Mutating a minibinder against a nucleotide kinase

The target was a nucleotide kinase.

Target sequence: MENKYEYVNHPSHYTAGGVEAIDVIEAWDLNFNLGSVVKYISRAGKKPSGSLDKDHKQLEDLKKALWYMNREVERLAKLVDKSK

Starting binder sequence: SEEWEEFHRRIFEEFMERFENDEEEEEEEDGDETERKRRLRREFIEIVYPLDRDLMELALNAEDISKESREEFLDALRRFAKDLKKLIEKLENQ

Predicted structure:
Amino acid sequence: MENKYEYVNHPSHYTAGGVEAIDVIEAWDLNFNLGSVVKYISRAGKKPSGSLDKDHKQLEDLKKALWYMNREVERLAKLVDKSK
Amino acid sequence: SEEWEEFHRRIFEEFMERFENDEEEEEEEDGDETERKRRLRREFIEIVYPLDRDLMELALNAEDISKESREEFLDALRRFAKDLKKLIEKLENQ
């Protein structure tokens, strides 16, 4: 039952609110493009007070995430080609 | 390794908690709008969760990645981008 000590020691900053994306970015050493993907996907999962505006904001954030995702695909594709 | 997995799991639970709160609000709404919100939340979670785990594993192994592994990572990123694009198109056609 050694794993239960890990659960007890987790800090409450995971529940502190709007810095959660930065915690993932730093912990995984993500570059700018992938960090931006995590940022906008995390933001798309949050909701303001209920209205149709939250659907438009979610869609806009998903489109931003896709834009950065395509940038990283292009960057890595160039690196793979150069290493051939 | 165990700290990274727990951090990843915590982020996933936070996404799930937020989408469950949407379902509680949806009990007050009718018809197609409620079903659309449920489907959107489910598809969004399915896209986000695999990406988070794949990114963590690749970040932990970046210094030793072979050329073949970089190609596999590139293919994973392409699949993620394709799935995200499909989700966006579904939302635009709602």

All structures and binding outcomes here are computed predictions, not measurements.

In round 1, predicted binding to the target stayed level with the binder mutation R78K. On helix 4, arginine and lysine both lay against target V73, presumably through the hydrocarbon stem they share. The pose shifted, with binder F80 reaching target V37 and binder M56 leaving target W28. The starting design remained the running best.

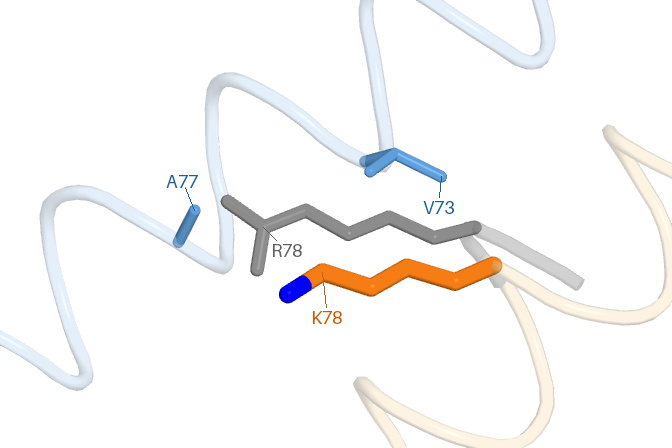
R78K, with the old side chain in gray, the new one in orange, and target V73 and A77 in blue. The close-ups each come from a single predicted structure, whose polar contacts are dashed; the text goes by what most predictions agree on, which may be fewer bonds.

In round 2, modelled affinity after D64V was essentially unchanged. Neither residue at this loop position kept in contact with the target. Binder R70 gained a hydrogen bond to target S83 while binder K67 stopped resting against it, perhaps an even trade. The mutation was not kept.

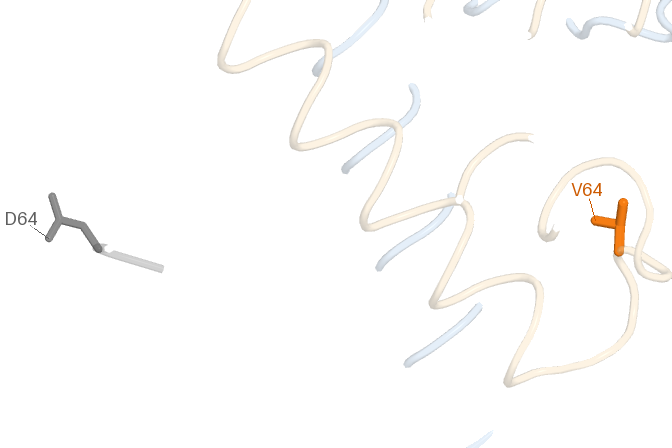
D64V, with the old binder overlaid on the new pose and no target residue near enough to draw.

In round 3, F44M with L87M was inconsequential for predicted binding. Position 44, on helix 3, had no consistent target partner before or after. On helix 4, L87 had leaned on target L62, which methionine only grazed, suggesting that a close fit there mattered little. Both mutations were dropped.

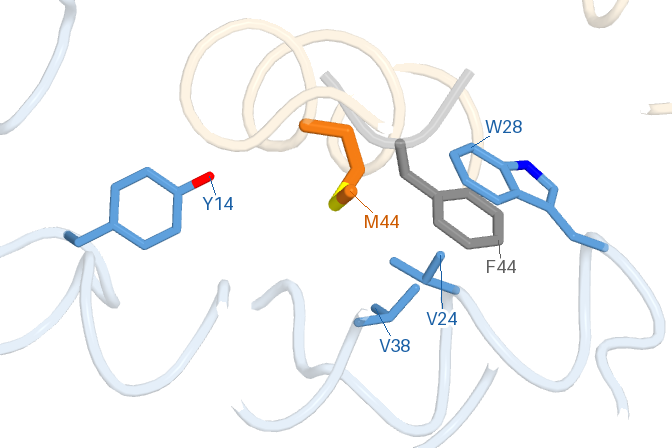
F44M, with target Y14, V24, W28 and V38.

Round 4 evaluated E33L, and the computed verdict was no real change. This helix 3 position engaged the target with neither side chain, so the added hydrophobic surface apparently had nothing to cover. Binder F73 reached target L34 and binder F80 reached target V37 in the shifted pose, but the starting design stood.

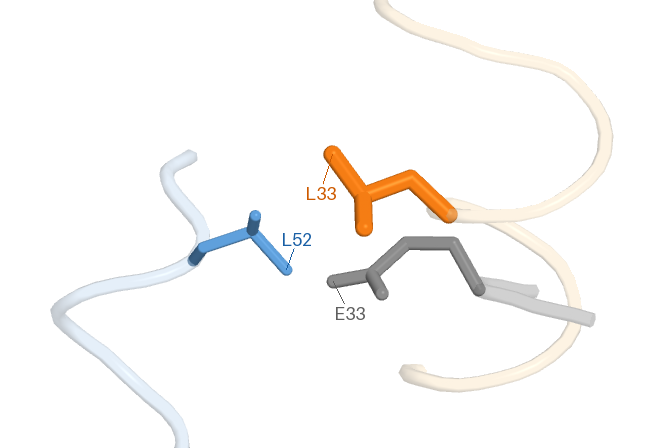
E33L, with target L52.

In round 5, E29F looked like a wash in the prediction. A large aromatic ring can bury plenty of surface, but at this loop position it found no lasting target contact, just as the glutamate had not. The pose moved, and the mutation was set aside.

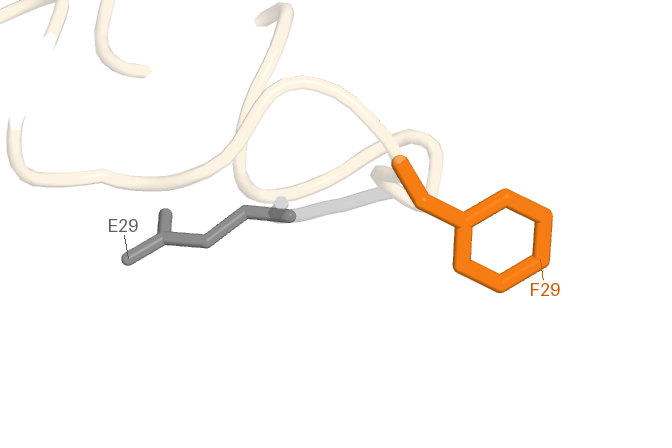
E29F, with no target residue close enough to show.

In round 6, predicted binding held steady with I11F. Neither side chain at this helix 1 position settled against the target. As the pose changed, binder W4 met target L62 and binder F44 met target W28, a reminder that new contacts need not yield a better design. The running best was unchanged.

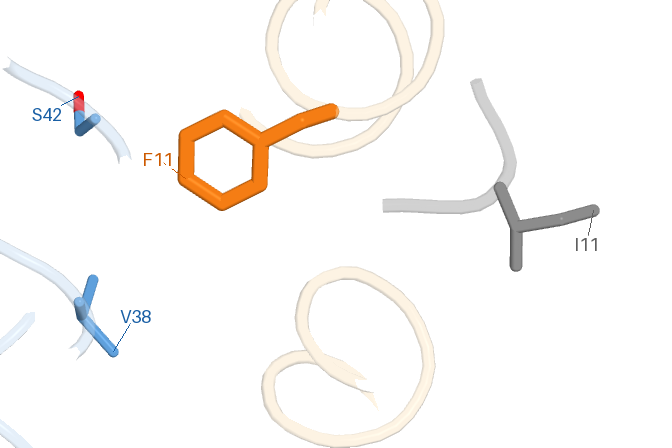
I11F, with target V38 and S42.

In round 7, expected affinity after F7E was about the same. Position 7, on helix 1, had no stable target contact in either form, which may be why a charge was tolerated. Binder F12 gained contact with target W28, and binder F15 with target E20 and V24, while binder I88 lost target L59. The mutation was not carried forward.

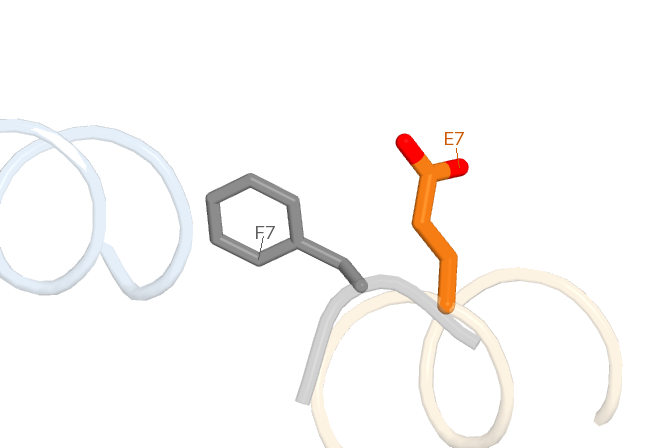
F7E, with no target residue within drawing distance.

In round 8, I45F with D64V was beneficial for predicted binding. Neither position 45, on helix 3, nor loop position 64 held a target contact before or after, although the pose shifted and binder K67 came against target K84. Since D64V alone had been neutral, the gain probably required I45F, by itself or together with the valine. The larger ring may have altered how the binder sat, but the contacts did not reveal a clear cause. The double mutant became the running best.

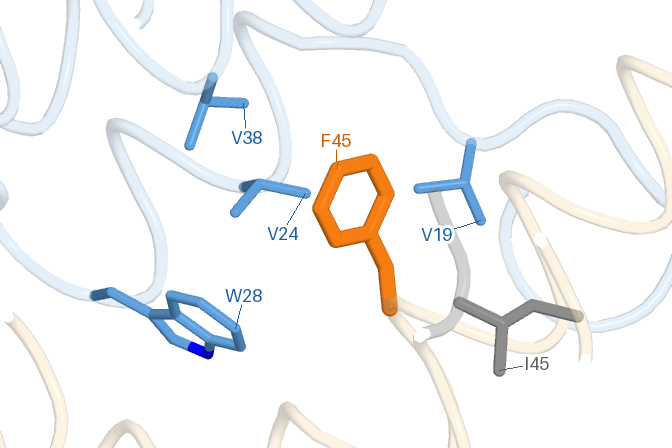
I45F, with target V19, V24, W28 and V38.

Round 9 evaluated D52L with A59L, and the predicted effect was negligible. Both lay on helix 3. Binder D52 had rested against target W28, whereas its replacement only brushed that ring. The leucine at binder position 59 now touched W28, which the alanine had not done consistently. Binder W4 and F7 reached target K4 and V8, respectively, and binder H8 hydrogen-bonded to the backbone of target A27. The pair was not adopted.

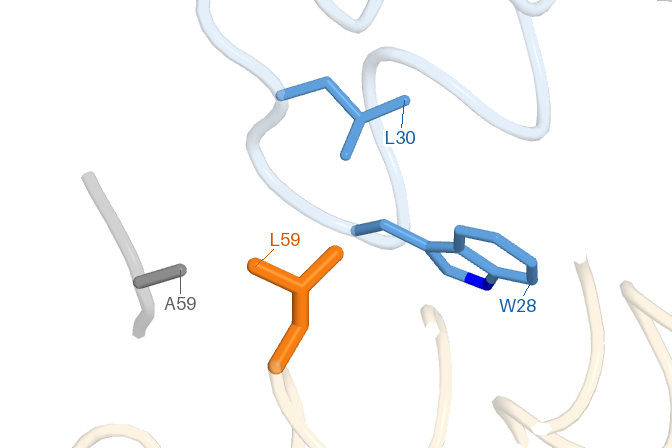
A59L, with target W28 and L30.

In round 10, E29F looked like a downgrade in the prediction. The loop residue again stayed clear of the target in both forms, but the pose shifted and binder K67 lost target K84. That loss was at most a tentative explanation. A mutation that had been neutral in the starting design was unfavorable in this one, and it was discarded.

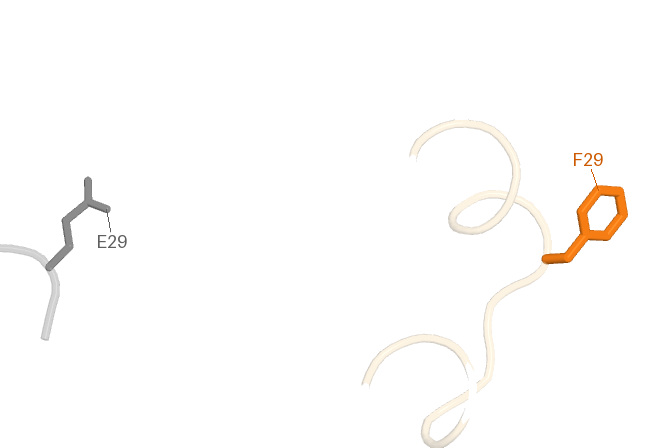
E29F, with the old binder overlaid on the new pose and no target residue close enough to appear.

In round 11, predicted binding dropped sharply with R70H and L74V. On helix 4, R70 had lain along target L76 and V80 and hydrogen-bonded to S83, while binder L74 had nestled among target V73, L76 and A77. The variant could not be placed reliably on the target, so its contacts were unknown. Shorter side chains may have failed to reach this hydrophobic patch, but neither mutation could be blamed individually. Both were rejected.

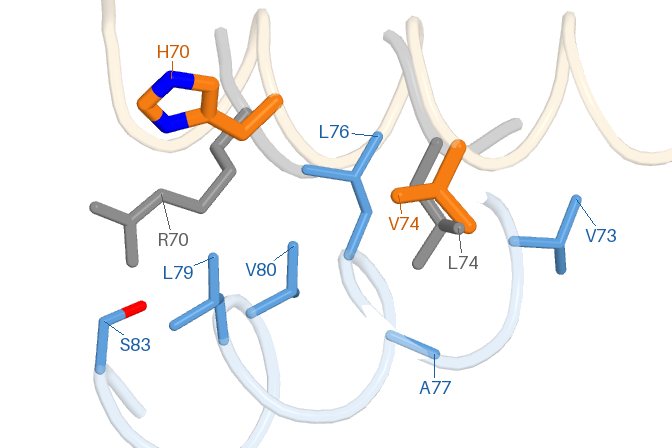
R70H and L74V, with target V73, L76, A77, L79, V80 and S83.

In round 12, computed affinity after K37N and F73D was little changed. Binder position 37, on helix 3, had no regular target partner either way. On helix 4, F73 had pressed against target L76, which the aspartate scarcely reached, so that ring seemed dispensable here. Binder K67 again lost target K84, this time without a penalty, weakening that explanation for round 10. Neither mutation was kept.

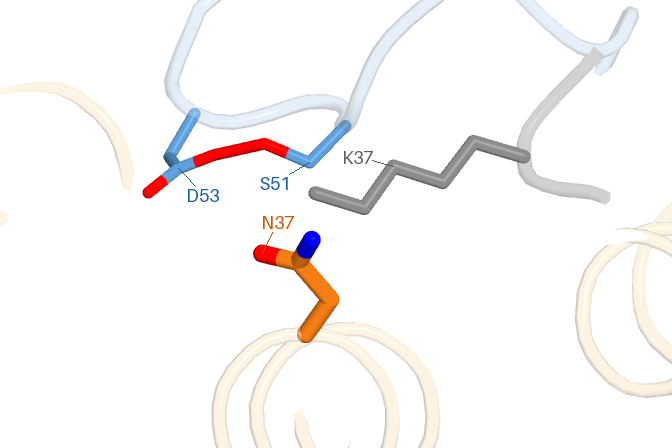
K37N, with target S51 and D53.

In round 13, D52L alone was strongly beneficial for predicted binding. Both aspartate and leucine touched target W28 from helix 3, but leucine can cover an aromatic ring without the cost of stripping water from a charge, a plausible source of the gain. The pose also shifted: on helix 1, binder F12 met target W28 and binder F15 met target V19 and E20, while binder F80 on helix 4 left target I41.

Round 9 had differed from this variant only by A59L, so that mutation had evidently cancelled the benefit, perhaps because a second leucine beside target W28 kept the first from seating. D52L joined I45F and D64V in the running best.

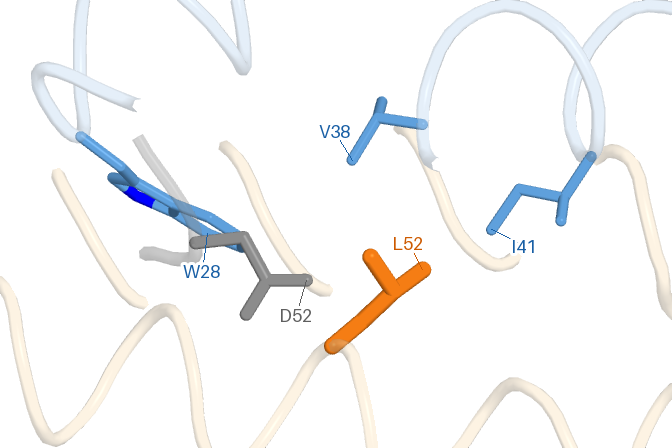
D52L, with target W28, V38 and I41.

Round 14 evaluated D30L, and the computed verdict was neutral. This was the same chemical exchange as in round 13, but in a binder loop where neither residue held on to the target. Leucine seemed to need a suitable surface to cover before it could help. The mutation was left out.

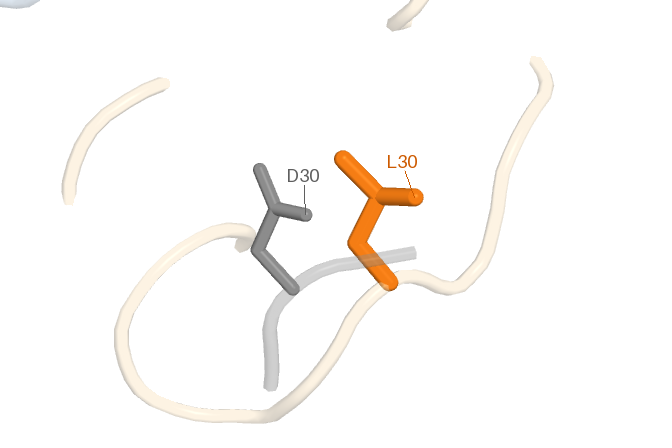
D30L, with no target residue near enough to draw.

In round 15, F12E looked like a severe downgrade in the prediction. On helix 1, F12 had sat against target W28, and glutamate found no lasting partner. The pose moved, separating binder I11 from target V24 and W28, and binder E14 from target V19. Replacing the ring with a charge probably unseated this stretch of the helix, and F12 was retained.

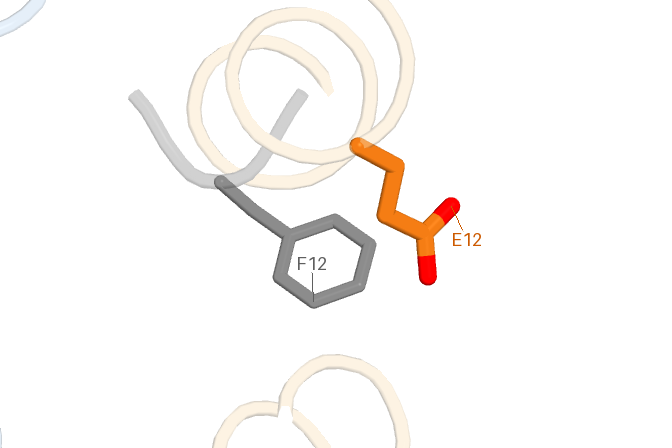
F12E, with no target residue close enough to show.

In round 16, predicted binding stayed level with R18L. On helix 1, the arginine had formed a salt bridge with target E20 and hydrogen bonds to target S42 and the V19 backbone, but it also lay near the positive charge of target K46. Leucine fitted against target S42, G45 and K46, and binder F44 gained contact with target A44. New packing and relief from repulsion may have offset the lost polar bonds. The running best kept R18.

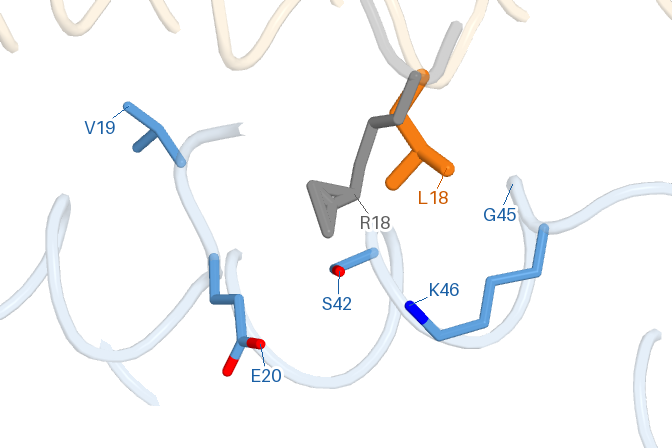
R18L, with target V19, E20, S42, G45 and K46.

In round 17, modelled affinity after F7V and E92W was greatly reduced. On helix 1, F7 had by now been touching target V8 and A27, unlike in round 7, and the smaller valine held neither. On helix 4, E92 had lain against target L59 and K63, forming a salt bridge with the lysine, whereas tryptophan kept only L59. In the shifted pose, binder I11 lost target V19 and W28, and binder R18 lost its salt bridge to target E20. Either mutation or both could have been responsible, and neither was kept.

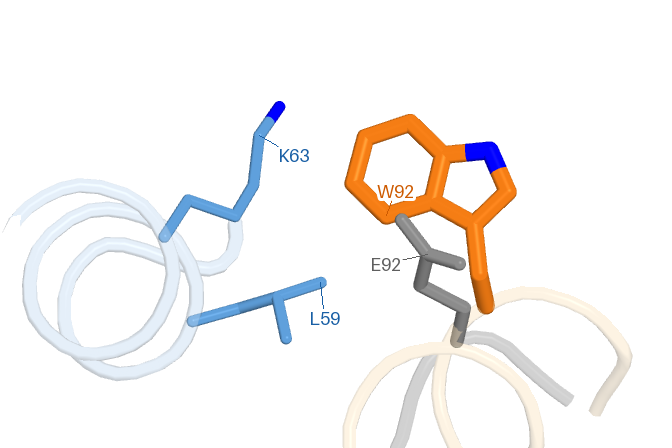
E92W, with target L59 and K63.

The best design overall came from round 13 and carried I45F, D52L and D64V. It was predicted to bind far better than the starting design, and its interface was modelled with confidence.

Final binder sequence: SEEWEEFHRRIFEEFMERFENDEEEEEEEDGDETERKRRLRREFFEIVYPLLRDLMELALNAEVISKESREEFLDALRRFAKDLKKLIEKLENQ

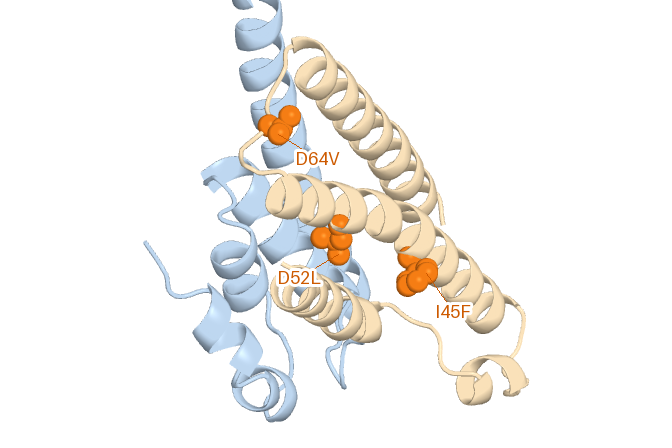
The final complex, with the target in pale blue, the binder in pale orange, and the side chains from I45F, D52L and D64V as orange spheres.

The predictions favored a binder that surrounded target W28 with mostly hydrophobic side chains: H8, I11 and F12 from helix 1, and L52, L55, M56 and A59 from helix 3. The clearest preferences were leucine over aspartate at 52, an aromatic ring over glutamate at 12, and a small residue at 59 when leucine occupied 52. Binder F7, F15 and F19 extended the aromatic face of helix 1, while position 18 accepted either arginine or leucine. Binder F45 with V64 was favored despite making no direct contact.

On helix 4, the favored design laid L74, L77, F80, L84, I88 and L91 along the largely hydrophobic target surface from L59 to A77, and paired binder E92 with target K63. The predictions argued against F12E and against the pairs R70H with L74V and F7V with E92W. Hydrophobic residues placed singly in loops that did not touch the target brought no predicted gain, and in one setting E29F brought a loss.